An antibody Fv against a nuclear transport factor 2 family protein

The starting design was an antibody Fv that lay along a helix and a neighbouring strand of its target, a nuclear transport factor 2 family protein from Paraburkholderia. Every verdict on binding, like every structure, came from computation rather than measurement.

Target: MTSQESAKCIHALEEQRRLAMLAADTQALEALFDEALVYIHSTGGRDSRASYLEKLSSGAMRYEAVSLDVSDVIVRERFALLSGTMTATVRVAAATPAVLAIASRYEAVWMQSEDGWRVVAMRSFIA

Starting design: VH: EVQLVQSGAEVKKPGSSVKVSCKASGGSLSKYVISWVRQAPGQGLEWMGVIYPRFGITDYAQKFQGRVTITADESTSTAYMELSSLRSEDTAVYYCARSDEQLGAGPLDYWGQGTLVTVSS VL: NFMLTQPHSVSESPGKTVTISCTRSSGNIGLTWVQWYQQRPGSAPTTVIYRDNKRPSGVPDRFSGSIDSSSNSASLTISGLKTEDEADYYCQSHDSSISSVVFGGGTKLTVL

Predicted starting complex, target first:
């Protein structure tokens, strides 16, 4: 598979990630995330694959809108760096429930394994 | 053979709404993504929006945001597109088209036969 | 937002080869798949090329697709042109947000 083909596949997987976020589909997200995932949110908060998925399955976090705009995917052998922007509306369950508006730049490291590409690192920054 | 069968042609007055149906003969919609595409006489193809029936998630082209509503009824394997506040420039053939949900940005593999909507006074 | 620009019309004789271009105005054409559709008068479009260069079952191998990253464009090539190839051809890709579908303006192919 060429680097150009890999980049297109990763872009398509990113759309699947967007849909899974909107649907709170933790099985789909588990398949897209490596077990060693480090997810750093634009707020500075950190999640593992397990803690990110638990927030969705418990209802502590609910995405109400997500737009991902991918600007580049750079493939080097079994790794790829995806860069883009995200806008989202997130409902959080707290003592005072809140709806957060997220506008961020993000980078994701995708790693190819025997089962396909998975995200191993995600970093978001305030736009 | 998969078929998408659309409702029949309609003549509408300006200001009214139209709802076009798209029934899949091959069973469940849950593995597929349904797009709606229109084509004005002598013009090109124009994407209007999409539904992911398994999730009920929709995305609309900016031009139609606020006027279009796309829905699906899994029990009848039927998708619907409703366009409100019709104008004469909405006269077109309206198509539904299917793609495989798991392929993401894949092709619109199967198209309905088209529904002519004519908007005239 | 971006546009996919196609020539308005092309013509060529039976047996010859024609190439229809599809140029993306912004963003990298190499990040998303390009599809090609054939539409005959009075009919719905049908896929002739998907995922840049793949043919659906039943599409003859004289139809081929390619991507040129340096010009940010895609091409549909039809060799051994036949009169039944006379149709409108549309390229299609996705926005960088990927949920949005964009069609090219269409190319009328005339086989003289």

Numbering ran sequentially along each chain, not by an antibody scheme. At one end of the site, heavy-chain Tyr52, Phe55 and Ile57 covered a hydrophobic patch of target Leu19, Leu22 and Ala23, while heavy-chain Arg54 and Asp59 formed salt bridges with target Asp25 and Arg18. At the other, light-chain Thr32, Trp33 and Asp52 surrounded target Lys8. Each trial altered the best design so far, the incumbent.

The first trial combined heavy-chain Glu101Tyr with light-chain Gly30Asp, and computed binding went up sharply. The aspartate hydrogen-bonded to target Gln4, which glycine had only brushed, while the tyrosine, like the glutamate, grazed target Gln16. Other contacts came and went, so neither substitution could take sole credit. Both were carried forward.

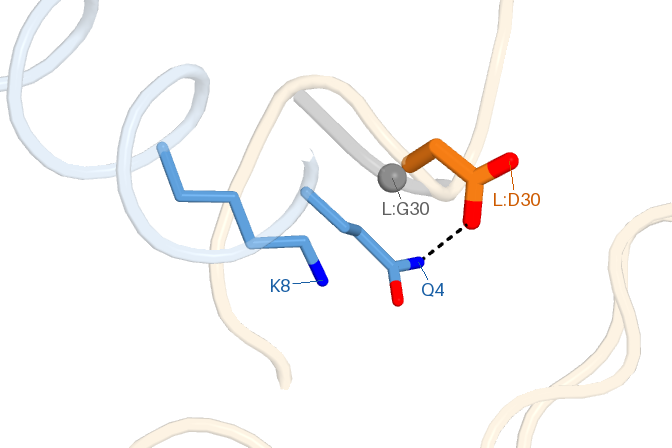
Light-chain Gly30Asp beside target Gln4 and Lys8, with the old residue gray, the new one orange and the target's residues blue. These views use one predicted model apiece and draw its polar contacts as dashes; the text goes by what most predictions agree on, which may be fewer bonds.

Heavy-chain Phe55Tyr/Ile57Arg with light-chain Ser96Pro weakened the modelled interaction. The tyrosine added a hydrogen bond to target Asp25, but the arginine gave up isoleucine's contact with target Leu22 and brought a like charge near target Arg18. The proline also lost serine's hydrogen bonds to target Asp69 and Val70. Either drawback could have outweighed the gain.

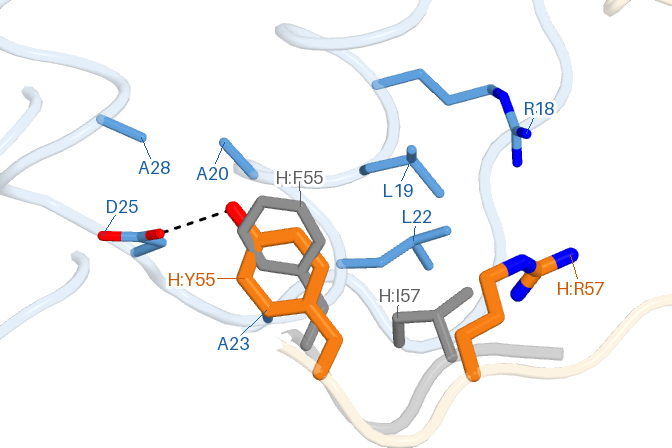
Heavy-chain Phe55Tyr/Ile57Arg with target Arg18, Leu19, Leu22, Ala23 and Asp25.

For heavy-chain Tyr101Ser with light-chain Asp52Ser, the predicted effect was strongly negative. The variant could not be placed reliably on the target, leaving its contacts unknown. One plausible cause was that serine could not replace the aspartate's salt bridge to target Lys8.

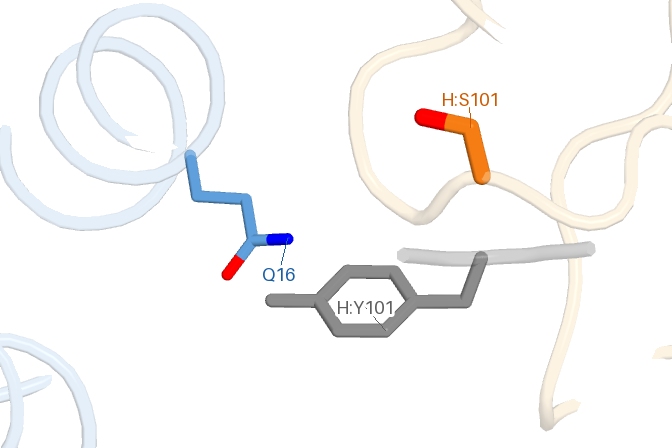
Heavy-chain Tyr101Ser near target Gln16, with the variant laid onto the earlier design's pose.

Next came heavy-chain Gln102Ile with light-chain Leu31Asp/Thr32Asp, and computed binding fell steeply. The backbone hydrogen bond from heavy-chain position 102 to target Gln16 disappeared. Light-chain Asp31 touched target His11 instead of Ser71 and Asp72, perhaps because an acid was a poor neighbour for that acidic strand.

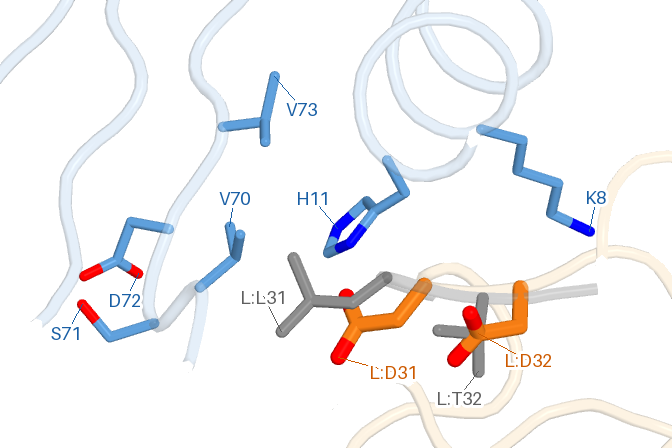
Light-chain Leu31Asp/Thr32Asp with target Lys8, His11, Ser71 and Asp72.

Light-chain Ser97His, tried alone, made the modelled interaction weaker. Both side chains rested against target Asp69, but neighbouring light-chain Ser96 lost its hydrogen bond to the backbone of target Val70. The bulkier ring may have nudged the loop, although contacts gained elsewhere left that explanation uncertain.

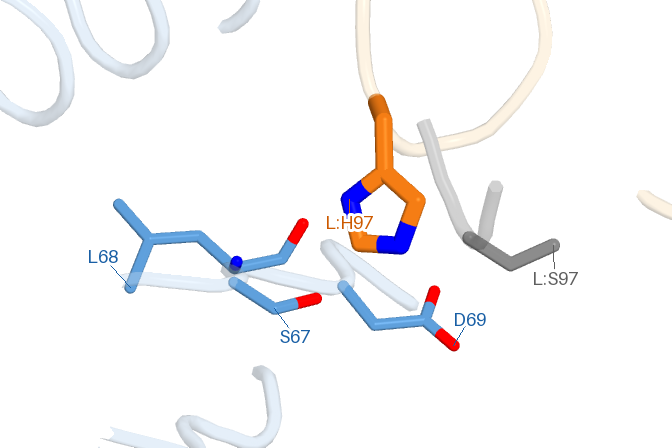
Light-chain Ser97His by target Ser67, Leu68 and Asp69, with the old binder laid onto the new pose.

Heavy-chain Gln102Arg had a positive predicted effect and joined the incumbent. Arginine kept the backbone hydrogen bond to target Gln16 without adding a salt bridge. Elsewhere, heavy-chain Phe55 reached target Ala20, and light-chain Ser97 gained a backbone hydrogen bond to target Asp69, suggesting an indirect benefit.

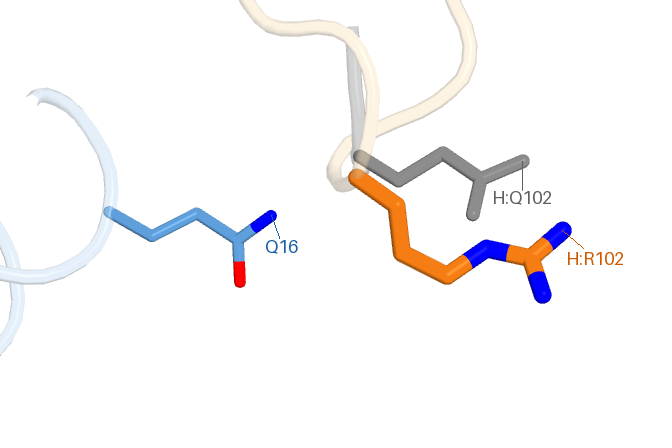
Heavy-chain Gln102Arg next to target Gln16.

With heavy-chain Leu103Asp, computed binding dropped sharply. Leucine had only skimmed target Ala12, and aspartate did little more at target Gln16. However, heavy-chain Arg54 lost its salt bridge to target Asp25, and heavy-chain Phe55 left target Leu19 and Ala20. A charge in place of this hydrophobic residue may have disturbed how the heavy chain sat.

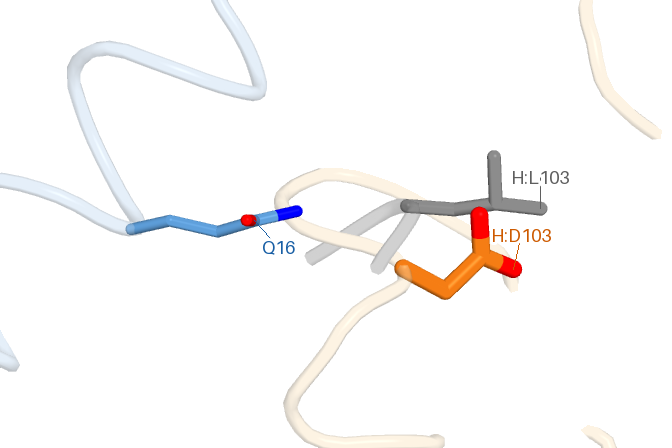
Heavy-chain Leu103Asp near target Gln16.

Pairing heavy-chain Ile57Gly with light-chain Trp33Phe left the modelled interaction much weaker, with no dependable structure to inspect. The isoleucine had covered target Leu19 and Leu22, while the tryptophan had spanned target Lys8, Cys9 and Ala12 and hydrogen-bonded to target Glu5. Smaller residues presumably sacrificed packing at both ends of the site.

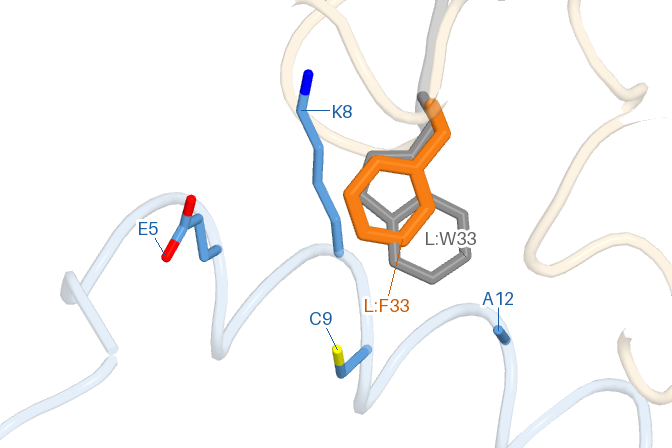
Light-chain Trp33Phe among target Glu5, Lys8, Cys9 and Ala12.

The predicted effect of light-chain Asp30Tyr/Ser99Tyr was negative. The first tyrosine hydrogen-bonded to target Asp72 instead of Gln4. The second lay against target Glu15, Arg18 and Leu68, where serine had made hardly any contact. Light-chain Ser97 lost its backbone bond to target Asp69, but with so much gained, the contacts did not clearly explain the decline.

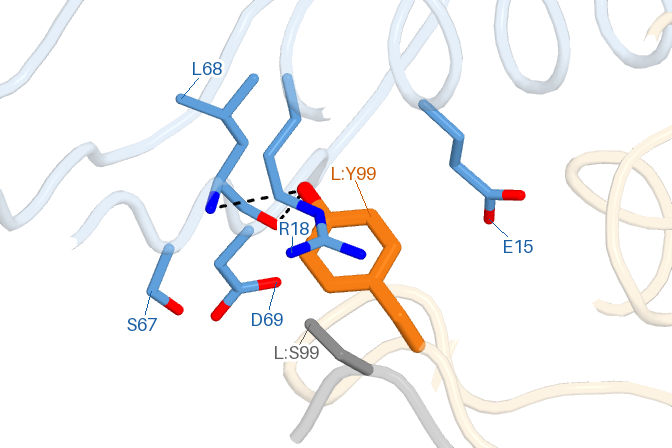
Light-chain Ser99Tyr facing target Glu15, Arg18 and Leu68.

Heavy-chain Ser99Gly with light-chain His94Tyr/Ile98Thr strengthened the modelled interaction, and all three were kept. Where histidine had scarcely reached target Glu15, the longer tyrosine pressed against it and made a hydrogen bond. The other two positions made no consistent target contact before or after, so the tyrosine was the likeliest contributor, though never tested alone.

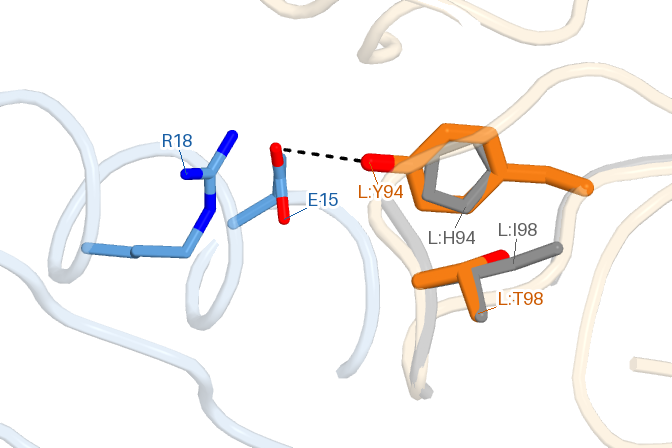
Light-chain His94Tyr/Ile98Thr with target Glu15 and Arg18.

When heavy-chain Phe55Lys accompanied light-chain Trp33Tyr/Arg51His, computed binding went down. Of phenylalanine's contacts with target Leu19, Ala20, Ala23 and Asp25, lysine retained only Ala23. Target Glu5 also lost both the tryptophan's hydrogen bond and the arginine's salt bridge. The cost could have arisen on either chain.

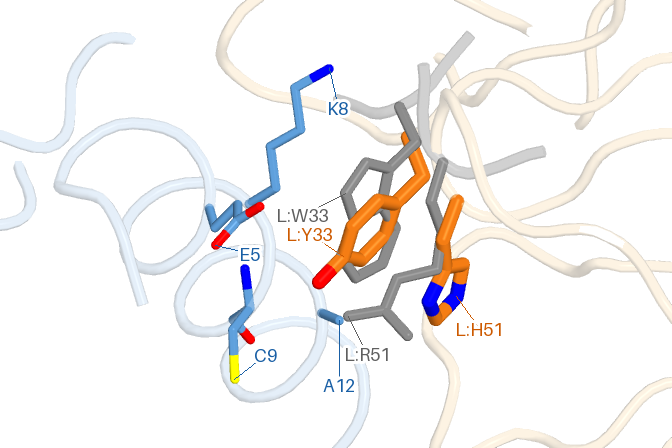
Light-chain Trp33Tyr/Arg51His beside target Glu5, Lys8, Cys9 and Ala12.

Heavy-chain Phe55His left computed binding about level, so the incumbent stood. Histidine let go of target Ala20 but still covered target Leu19, Ala23 and Asp25, suggesting that another flat ring could serve. Heavy-chain Arg54 lost its salt bridge without evident net cost.

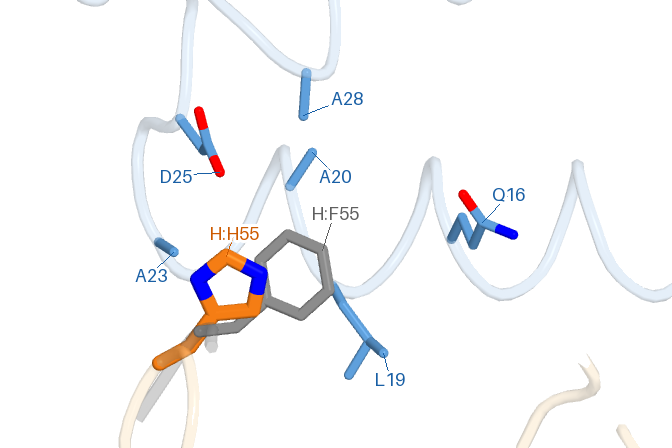
Heavy-chain Phe55His near target Leu19, Ala20, Ala23 and Asp25.

Light-chain Asp30Thr/Thr32Asn had a roughly neutral predicted effect and was not retained. The hydrogen bond to target Gln4 and the contact with target His11 vanished, so neither appeared essential. The backbone bond from light-chain position 32 to target Lys8 survived.

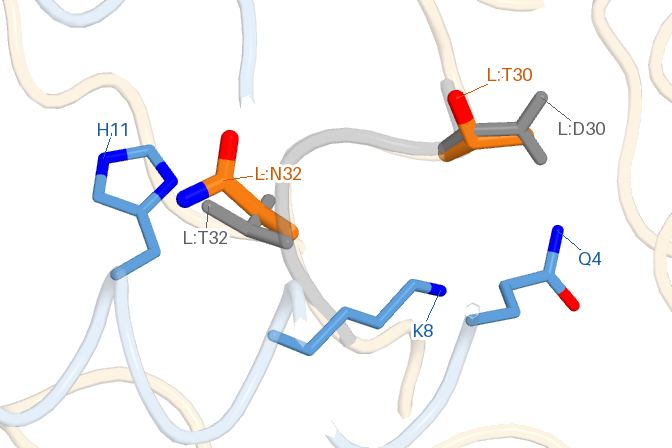
Light-chain Asp30Thr/Thr32Asn with target Gln4, Lys8 and His11.

After light-chain Thr32Val, the modelled interaction was essentially unchanged, and threonine stayed. Similarly shaped, valine preserved both the backbone bond to target Lys8 and the packing against target His11, implying that the hydroxyl mattered little.

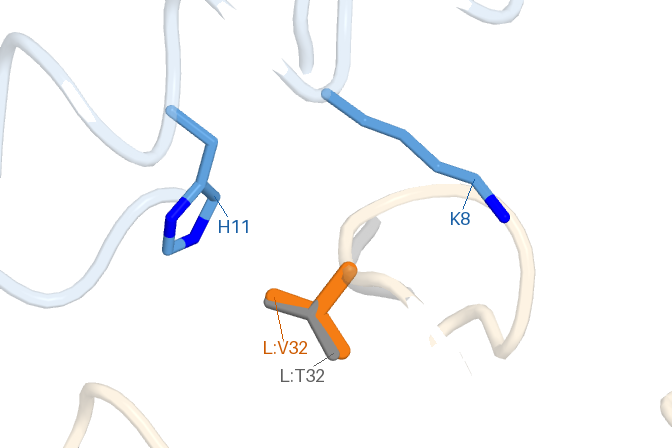
Light-chain Thr32Val beside target Lys8 and His11.

Heavy-chain Phe55Tyr with light-chain Leu31Phe/Asp52Asn sent computed binding far down. The tyrosine hydrogen-bonded to target Asp25, and the new phenylalanine met target His11, Ser71 and Asp72 more fully than leucine had. But neutral asparagine could not keep the salt bridge to target Lys8, which also lost its bond to light-chain Thr32. Those losses probably dominated.

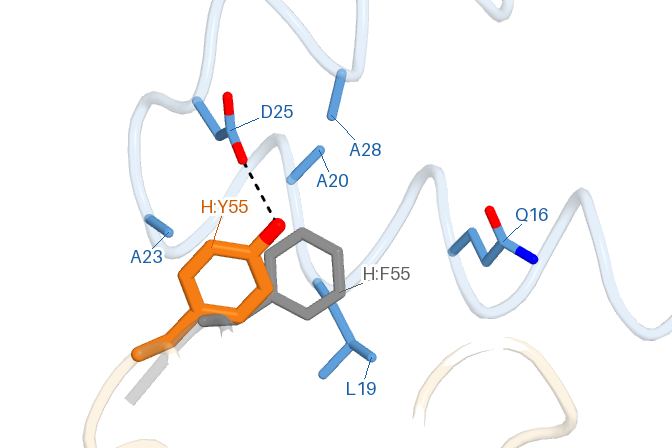
Heavy-chain Phe55Tyr with target Leu19, Ala20, Ala23 and Asp25.

Combining heavy-chain Phe55Trp with light-chain Asp52Tyr had a large negative predicted effect. Tryptophan retained most of phenylalanine's packing and hydrogen-bonded to target Asp25. The tyrosine merely brushed target Glu5, and target Lys8 again lost its salt bridge and its bond to light-chain Thr32, pointing to the same cause.

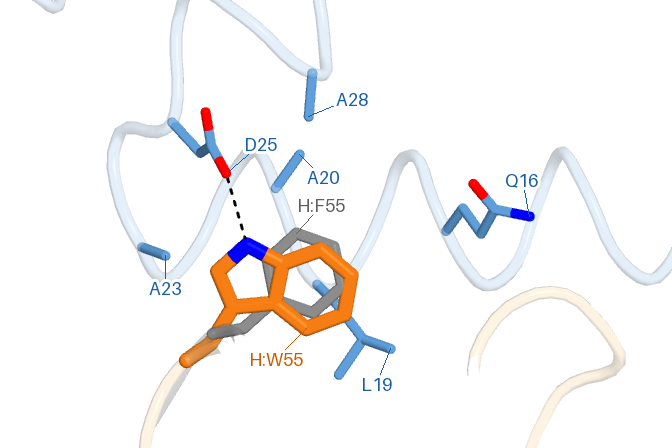
Heavy-chain Phe55Trp by target Leu19, Ala20, Ala23 and Asp25.

The best design overall therefore carried heavy-chain Ser99Gly/Glu101Tyr/Gln102Arg and light-chain Gly30Asp/His94Tyr/Ile98Thr. Its interface was confidently predicted, and its computed binding stood far above the starting design's.

Final design: VH: EVQLVQSGAEVKKPGSSVKVSCKASGGSLSKYVISWVRQAPGQGLEWMGVIYPRFGITDYAQKFQGRVTITADESTSTAYMELSSLRSEDTAVYYCARGDYRLGAGPLDYWGQGTLVTVSS VL: NFMLTQPHSVSESPGKTVTISCTRSSGNIDLTWVQWYQQRPGSAPTTVIYRDNKRPSGVPDRFSGSIDSSSNSASLTISGLKTEDEADYYCQSYDSSTSSVVFGGGTKLTVL

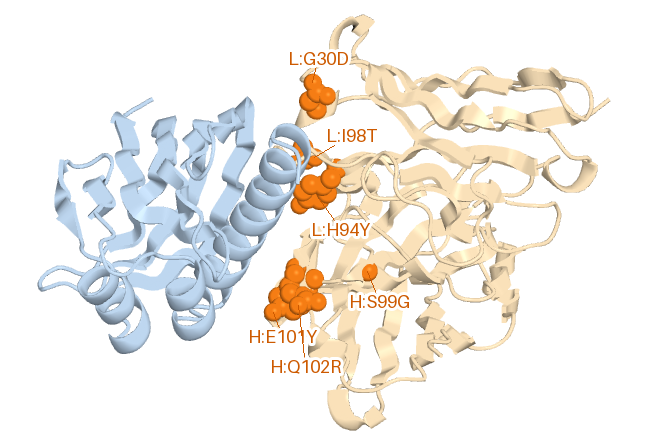
The whole final complex, target pale blue and binder pale orange, with side chains that differ from the start as orange spheres.

The predictions favored a binder that held both ends of the site. At one end, that meant an acid at light-chain 52 for target Lys8, with light-chain Trp33 and Arg51 supplying a broad ring and a positive charge beside target Glu5. Every replacement of that acid accompanied a large predicted loss, although none was tested alone. At the other end, it meant a flat ring at heavy-chain 55 and hydrophobic packing from heavy-chain Tyr52 and Ile57 over the target's leucine patch, flanked by complementary charges. In between, the favored design had arginine at heavy-chain 102, tyrosine at light-chain 94 reaching target Glu15, and small polar residues at light-chain 96 and 97 along the strand.

Light-chain 30 and 32 tolerated modest changes. The predictions argued against aspartate at heavy-chain 103 and, less directly, against acids at light-chain 31 and 32, a positive charge beside target Arg18, or shrinking heavy-chain Ile57 and light-chain Trp33. Above all, they favored preserving the contacts around target Lys8 over adding new ones elsewhere.